The starting design is a 90-residue minibinder modelled against odorant-binding protein 23 from Lamiinae beetles. All structures and outcomes described here come from computer prediction, not experiment.

Target sequence: MFQEFGPKIQSIAGPVHSRCVFRTGIPQYYIDNVINGIFIDEPLIKSYMTCIFKESRLMFENGELNYDLGAYLLPEDIKDEAISNAKYCEVEAKGIKNVQDRLFQMLKCYYGLDPDIFIFF

Starting binder: EEEESEEDIERRRRRAIARLRRLIEAYARSDNPAGEIVANSLRELLEDVENNPEMFRIYDRFERDFNTGYFPPFGRRRRRRRRRRHGRRQ

In silico complex, binder last:
């Protein structure tokens, strides 16, 4: 269970989560829905997702993803699949101009490819 | 279940800050350049946790839920243990 995050994601999850909950005011059940694979297209969860990715540095200010950092943070046993799936989903979502909408769609795509490697907090 | 005293909350806060400082130092010493990126992110968050009681309360609840096996809410583990015999966690 804890092992699914790996020690590096575990070390940043609390600080990043707390900042993004504080900043967005999001109720926990919105986050729980995504953790359970329920992607409801609403602005609040999309703002939270964007905050998480920016505060963890996984997304640059221009909306591009930092795959080098992702590879560093991810547990070794899921790293190759996770990066491959994320790149596929980034291509599938690239027609979406709005950064928050694009990230939401990318995460939904990523979950659908393999729920067992989905990490969200 | 019992109401916590203000002294207990403040003790946990001091321990959390110390833990974050140790993590920052560890990542800053990493031989991978990404370590400094993580350390910088944690430094910003540490400042917020130190100076914002609401931020600490949110962080504290998350860390306690995490340590009691709350995350991920898929019931501690997905299907990995059922499929270990195929070389997968399942």
């Amino acid at each position: 269970m804890f092992q699914e995050f790996g020690p590096k994601i575990q070390s940043i999850a609390g600080p990043v989560h707390s900042r993004c909950v504080f900043r967005t005011g999001i109720p926990q059940y919105y986050i729980d829905n995504v953790i359970n694979g329920i992607f409801i297209d609403e602005p609040l969860i999309k703002s939270y997702m964007t905050c998480i990715f920016k505060e963890s540095r996984l997304m640059f200010e221009n909306g591009e993803l930092n795959y080098d950092l992702g590879a560093y943070l991810l547990p070794e046993d899921i790293k190759d699949e996770a990066i491959s799936n994320a790149k596929y989903c980034e291509v599938e979502a690239k027609g979406i101009k709005n950064v928050q909408d694009r990230l939401f769609q990318m995460l939904k795509c990523y979950y659908g490819l393999d729920p067992d490697i989905f990490i969200f907090f | 279940e019992e109401e916590e005293s203000e002294e207990d909350i403040e003790r946990r806060r001091r321990r959390a800050i110390a833990r974050l400082r140790r993590l920052i130092e560890a990542y800053a010493r990493s031989d991978n350049p990404a370590g400094e990126i993580v350390a910088n992110s944690l430094r910003e968050l540490l400042e917020d946790v130190e100076n914002n009681p609401e931020m600490f309360r949110i962080y504290d609840r998350f860390e306690r839920d995490f340590n009691t096996g709350y995350f991920p809410p898929f019931g501690r583990r997905r299907r990995r243990r059922r499929r270990r015999r195929h070389g997968r966690r399942q």

The binder's three helices gather around the target helix that carries Ser11, Pro15, Arg19 and Phe22. Binder helix 1 meets target Ser11, while helix 2 stretches from target Tyr72 past Arg57 to Pro15 and Arg19. Helix 3 lies along the target from Phe22 back to Gln10, and the loop after it reaches target Ile35. Each variant mutates the incumbent, the best binder so far, and is compared with it.

## Variant 1: Leu20Met/Met55Gln

Binder Leu20 grazes target Pro15, and Met55 in helix 3 lies against target Ser18, Arg19 and Phe22. The variant ranks far lower, so the starting design stays. No reliable pose emerges. A polar amide may be a poor substitute for methionine beside an aromatic ring, although Met20 could also contribute.

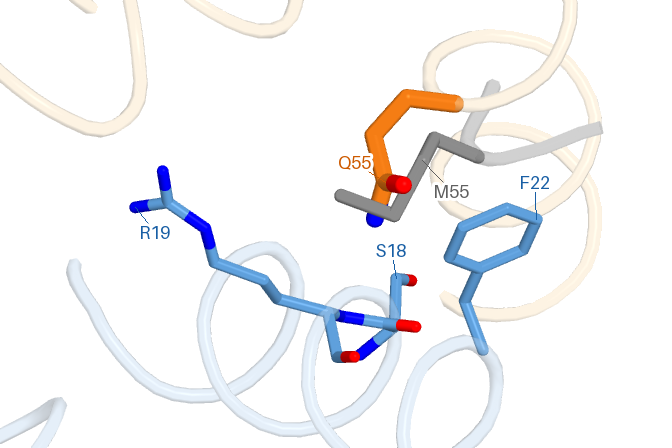
Met55Gln beside target Ser18, Arg19 and Phe22, with the old side chain gray, the new one orange and target residues blue. Dashes in these pictures mark polar contacts in a single prediction; the description keeps to bonds found in a majority of the models.

## Variant 2: Asn32His/Phe71Tyr

Both positions are in binder loops, Asn32 against target Tyr72 and Phe71 against target Ile35. Computed binding goes up, and this becomes the incumbent. His32 keeps the old contact. Tyr71 adds target His17 and Phe121 and hydrogen-bonds to target Gln28, while binder Pro72 and Pro73 pick up target Ile35 and Asp32. A better-seated loop may explain the gain, but the two mutations arrive together.

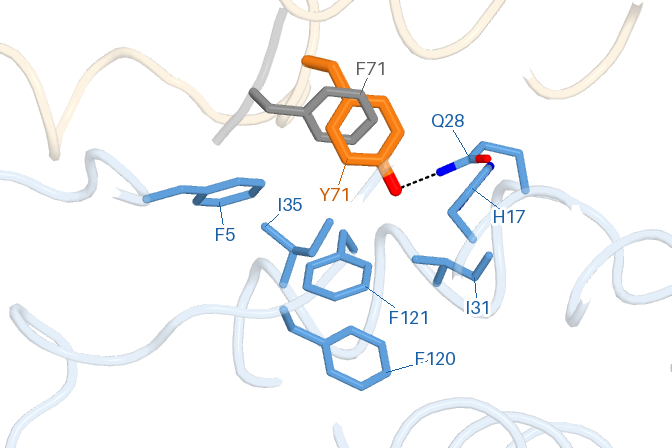
Phe71Tyr among target residues including His17, Gln28, Ile35 and Phe121.

## Variant 3: His32Asn/Ala34Gly

Binder His32 and Ala34, early in helix 2, both touch target Tyr72. The ranking is essentially unchanged, and the incumbent stands. Asn32 holds that contact, whereas Gly34 only brushes target Leu69 and Tyr72. Neither the histidine ring nor the alanine methyl seems essential.

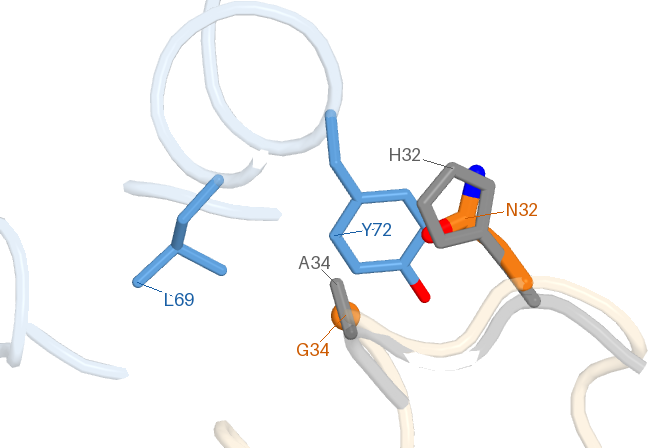
His32Asn/Ala34Gly near target Leu69 and Tyr72.

## Variant 4: Asp48Glu/Arg89Pro

Asp48 in binder helix 2 forms a salt bridge with target Arg19; Arg89 in the tail has no lasting contact. Computed binding holds level, and neither mutation is kept. The longer Glu48 pairs with both target Arg19 and Arg23, and Pro89 stays free. Exposed salt bridges compete with water, which may be why a second adds little.

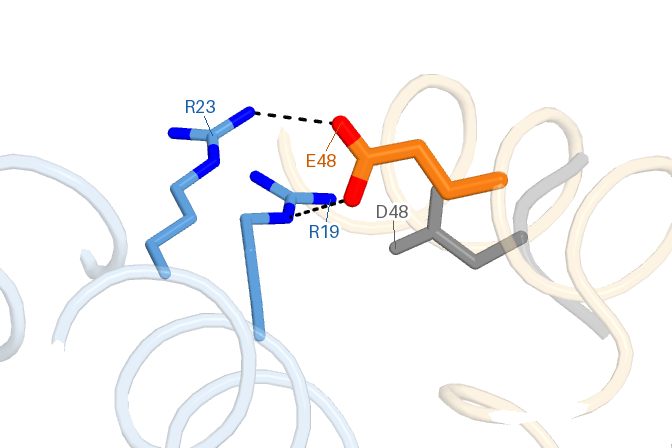
Asp48Glu with target Arg19 and Arg23.

## Variant 5: Leu42Pro/Phe74Leu

Leu42 in binder helix 2 rests on target Pro15, and loop residue Phe74 on target Asn36. This variant ranks about even and is not adopted. Pro42 still meets target Pro15, while Leu74 skims target Ile35 and Asp116. The pose shifts, costing binder Tyr27 its hydrogen bond to target Ser11. Proline usually strains a helix, but its nonpolar ring may preserve enough packing here.

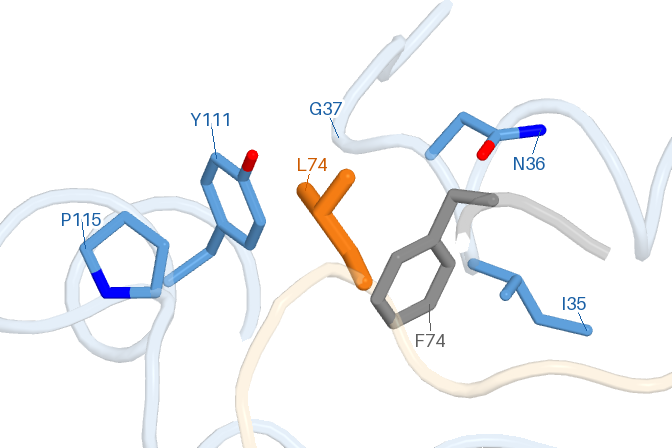
Phe74Leu near target Ile35 and Asn36, with the old binder overlaid on the new pose.

## Variant 6: Leu42Trp/Asn67His

Binder Leu42 contacts target Pro15, and Asn67 in helix 3 lightly touches target Gln10. Computed binding drops sharply, leaving the incumbent in place. Trp42 covers target Ser11, Gly14 and Pro15 and hydrogen-bonds to the Ser11 backbone; His67 finds no steady partner. The binder moves, and its Leu23 and Tyr27 lose contacts with target Ser11. The bulky indole probably displaces helix 1.

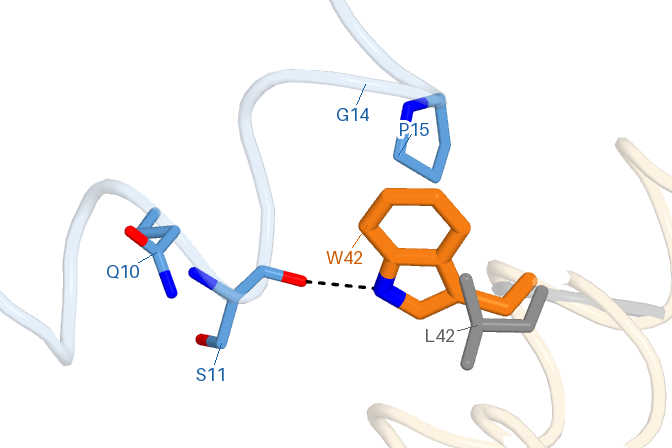
Leu42Trp against target Ser11, Gly14 and Pro15, with the old binder superimposed on the new pose.

## Variant 7: Tyr59Pro/Arg88Ser

Tyr59 in binder helix 3 covers target Gly14 and Pro15, while Arg88 is a free tail residue. The pair ranks much lower and is dropped. Neither new residue holds the target, and the shifted binder loses the salt bridge from its Glu44 to target Arg19. Pro59 is the likelier cause, since it removes a broad ring and a helical backbone hydrogen bond.

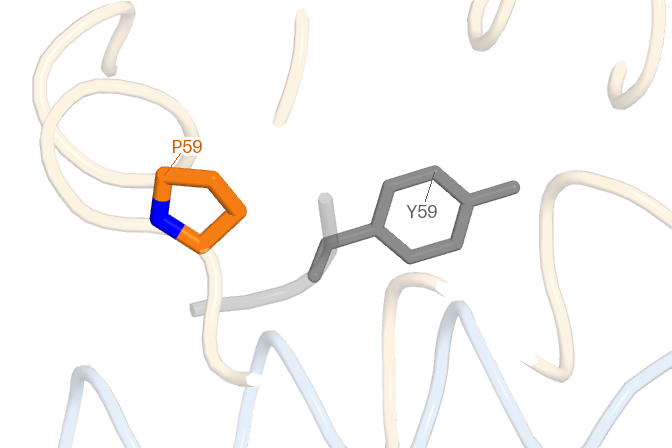
Tyr59Pro with the old binder overlaid on the new pose and no target residue near enough to draw.

## Variant 8: Arg78Leu/Arg79Asp

In the binder's tail, Arg78 grazes target Phe2 and Glu4, and Arg79 has no steady partner. Computed binding hardly moves, so the incumbent remains. Neither replacement settles on the target, suggesting that these two positive charges contribute little.

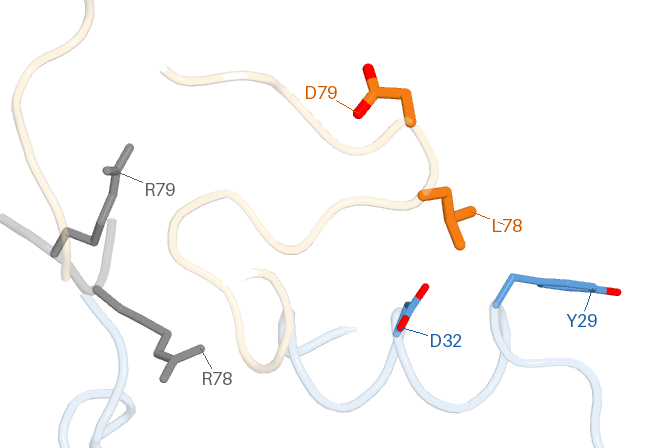
Arg78Leu/Arg79Asp with target Tyr29 and Asp32, the old binder overlaid on the new pose.

## Variant 9: His32Arg/Leu42Gly

Binder His32 sits on target Tyr72, and Leu42 on target Pro15. The result ranks far below the incumbent and is discarded. Arg32 keeps its packing but brings a positive charge near target Lys8. Gly42 loses its contact, and the pose shifts. Charge repulsion, lost packing and a more flexible helix are all plausible causes.

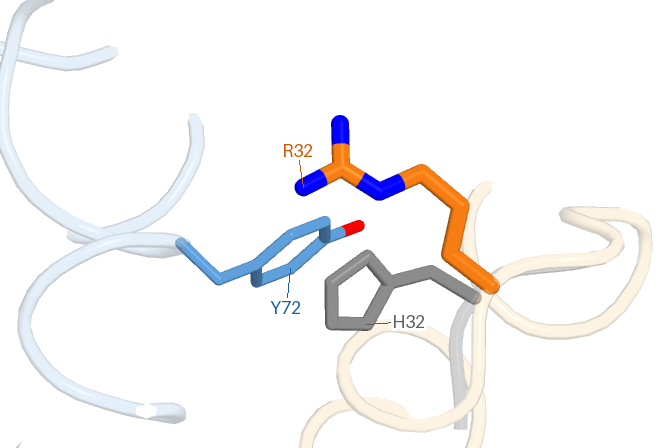
His32Arg beside target Tyr72.

## Variant 10: Ala34Phe/Phe62Gln

Binder Ala34 touches target Tyr72, while Phe62 in helix 3 spans target Ala13, Gly14, His17 and Phe121. Computed binding falls steeply, and the incumbent stays. Phe34 reaches target Asp68, Leu69 and Tyr72, but Gln62 retains only His17. Glycine leaves a shallow hollow on a helix that a flat ring covers well, so losing Phe62 probably hurts, though crowding by Phe34 may too.

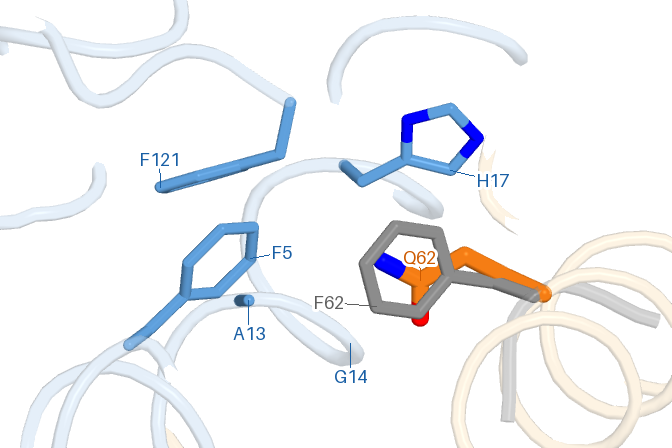
Phe62Gln facing target Ala13, Gly14, His17 and Phe121.

## Variant 11: Asn40Gln/Phe74Gln

Asn40 in binder helix 2 just reaches target Arg57, and Phe74 lies on target Asn36. There is no clear change in rank, and nothing carries forward. Gln40 remains marginal, while Gln74 hydrogen-bonds to target Asn36 and the Ile35 backbone. This site apparently accepts polar and nonpolar side chains alike.

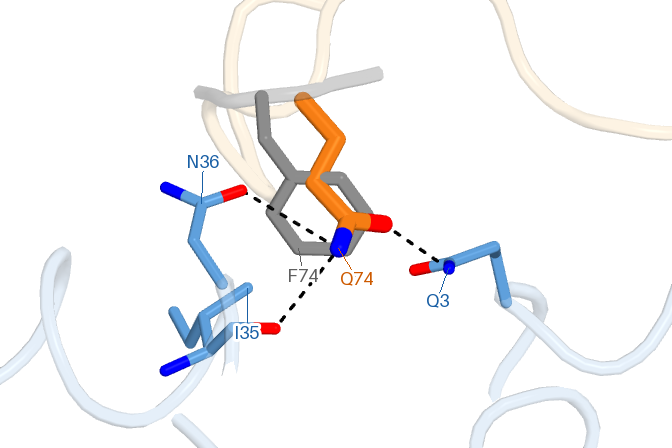
Phe74Gln near target Ile35 and Asn36.

## Variant 12: Phe62Tyr/Tyr71Ser

Binder Phe62 covers target Ala13, Gly14, His17 and Phe121; Tyr71 contacts target His17, Gln28, Ile35 and Phe121. Computed binding stays about the same, and the incumbent is retained. Tyr62 preserves the ring's contacts. In a shifted pose, Ser71 hydrogen-bonds to the backbone of target Gln3 and Phe118, so the loop may compensate by finding another seat.

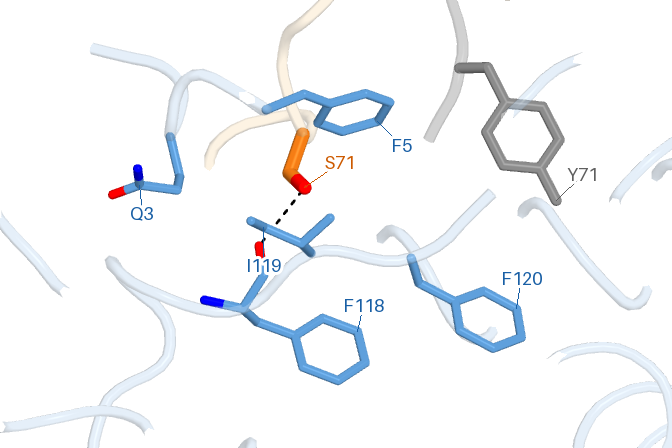
Tyr71Ser near target Gln3 and Phe118, with the old binder laid over the new pose.

## Variant 13: Gly35Leu/Pro73Ala

Gly35 in binder helix 2 brushes target Tyr72, and Pro73 rests on target Asp32. This variant ranks far lower and is set aside. Leu35 presses on target Tyr72, Ala73 moves to target Phe121, and binder Leu23, Tyr27 and Tyr59 lose contacts as the pose shifts. Added bulk at 35 may crowd the interface, or the loop may miss proline's rigidity.

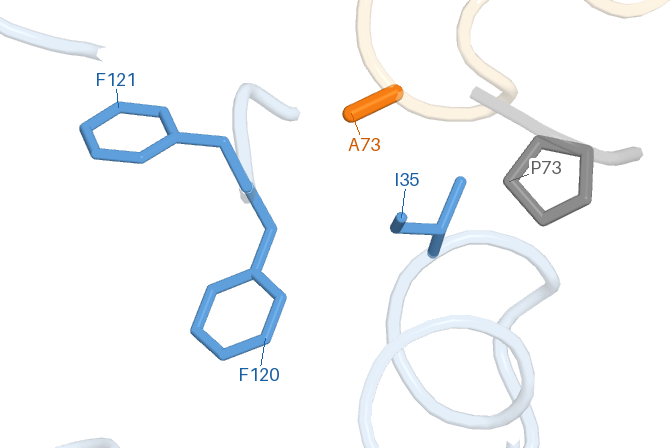
Pro73Ala near target Ile35, Phe120 and Phe121, with the old binder superimposed on the new pose.

## Variant 14: Tyr71Phe/Arg88His

Binder Tyr71 packs among target His17, Ile35 and Phe121 and hydrogen-bonds to target Gln28; Arg88 is unengaged. The variant ties roughly with the incumbent, which stays. The pose shifts, Phe71 keeps only target Ile35, and His88 remains free. The hydroxyl seems dispensable, so variant 2's gain cannot be assigned to its hydrogen bond.

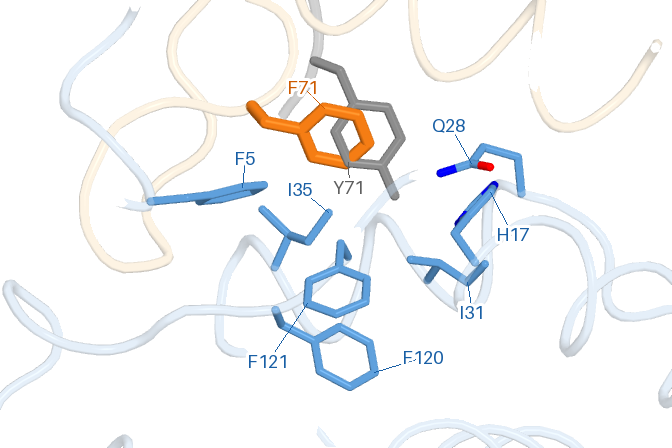
Tyr71Phe among target His17, Gln28, Ile35 and Phe121.

## Variant 15: Gly35Ile/Phe66Leu

Binder Gly35 lies just within reach of target Tyr72, and Phe66 in helix 3 meets target Phe5 and Gln10. Computed binding goes down markedly, and both mutations are dropped. Ile35 in the binder now contacts target Tyr72, and Leu66 keeps both partners, so the contacts do not explain the loss. With variant 13, this hints that position 35 has little room, though neither variant isolates it.

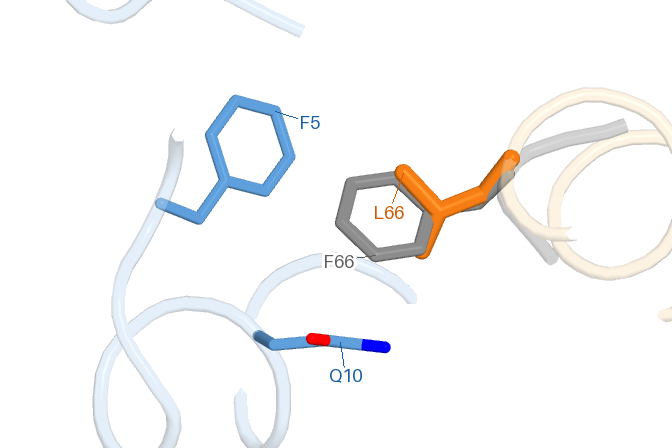
Phe66Leu against target Phe5 and Gln10.

## Variant 16: Leu42Ala/Ile58Val

Binder Leu42 contacts target Pro15, and Ile58 in helix 3 touches target Ser18, Val21 and Phe22. The ranking falls a long way, so the incumbent holds. Ala42 no longer reaches the target, Val58 loses target Phe22, and the pose shifts. Shortening both side chains probably leaves the interface underpacked.

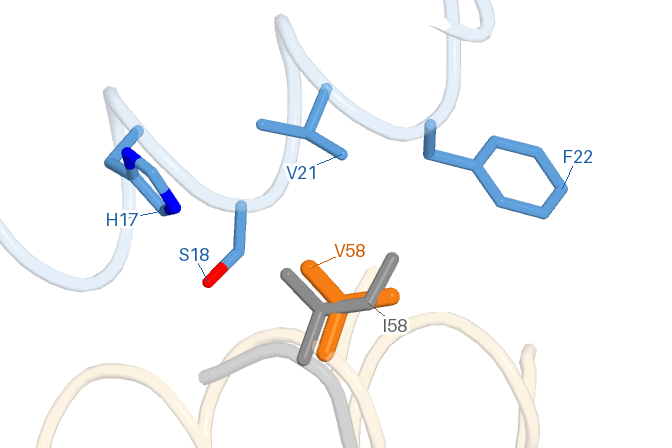
Ile58Val beside target Ser18, Val21 and Phe22.

## Variant 17: Leu45Thr/Arg79Phe

Leu45 in binder helix 2 sits on target Pro15, while Arg79 makes no stable contact. Computed binding rises, making this the new incumbent. Thr45 keeps target Pro15, Phe79 rests on target Glu4, and binder Pro72 gains target Met1. Threonine may suit the polar surroundings, or phenylalanine may help seat the tail; their effects cannot be separated.

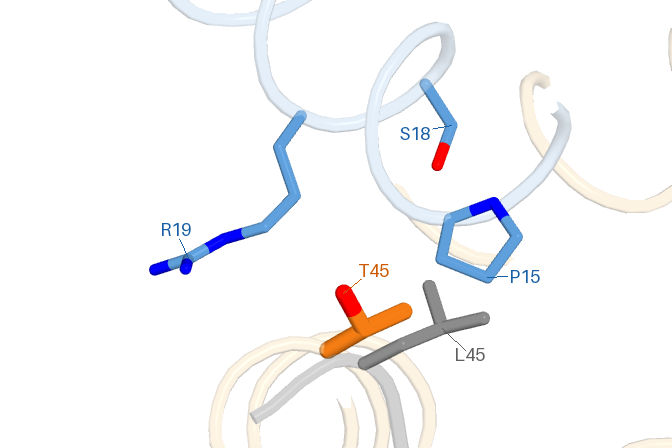
Leu45Thr near target Pro15, Ser18 and Arg19.

## What the target wants

The best design overall is variant 17, carrying Asn32His/Leu45Thr/Phe71Tyr/Arg79Phe. It ranks far higher than the start, and its interface is predicted with confidence.

Final binder: EEEESEEDIERRRRRAIARLRRLIEAYARSDHPAGEIVANSLRETLEDVENNPEMFRIYDRFERDFNTGYYPPFGRRRFRRRRRRHGRRQ

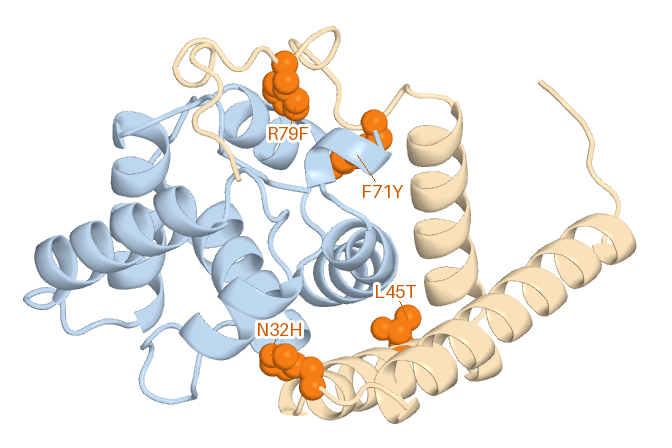
The final complex, with the target pale blue, the binder pale orange and side chains that differ from the start as orange spheres.

Because mutations came in pairs, these preferences are inferences. The predictions favor nonpolar cover along the target helix from Gln10 to Phe22: binder Met55 and Ile58 against target Phe22, Tyr59 over target Gly14 and Pro15, and phenylalanine or tyrosine at 62. Binder position 42 appears to need a medium-sized nonpolar side chain that reaches target Pro15, with threonine sufficient at 45.

Around this core, the top-ranked model keeps binder Tyr27 at target Ser11, acidic residues at 44 and 48 facing target Arg19, small residues at 34 and 35 beside target Tyr72, and Phe66 on target Phe5. Binder positions 71 and 74 and the tail positions tested are more permissive.

The predictions argue against proline at binder position 59, glutamine at 55 or 62, tiny or very large residues at 42, and bulk at 35. Extra contacts alone do not reliably raise computed binding, especially when they displace existing ones.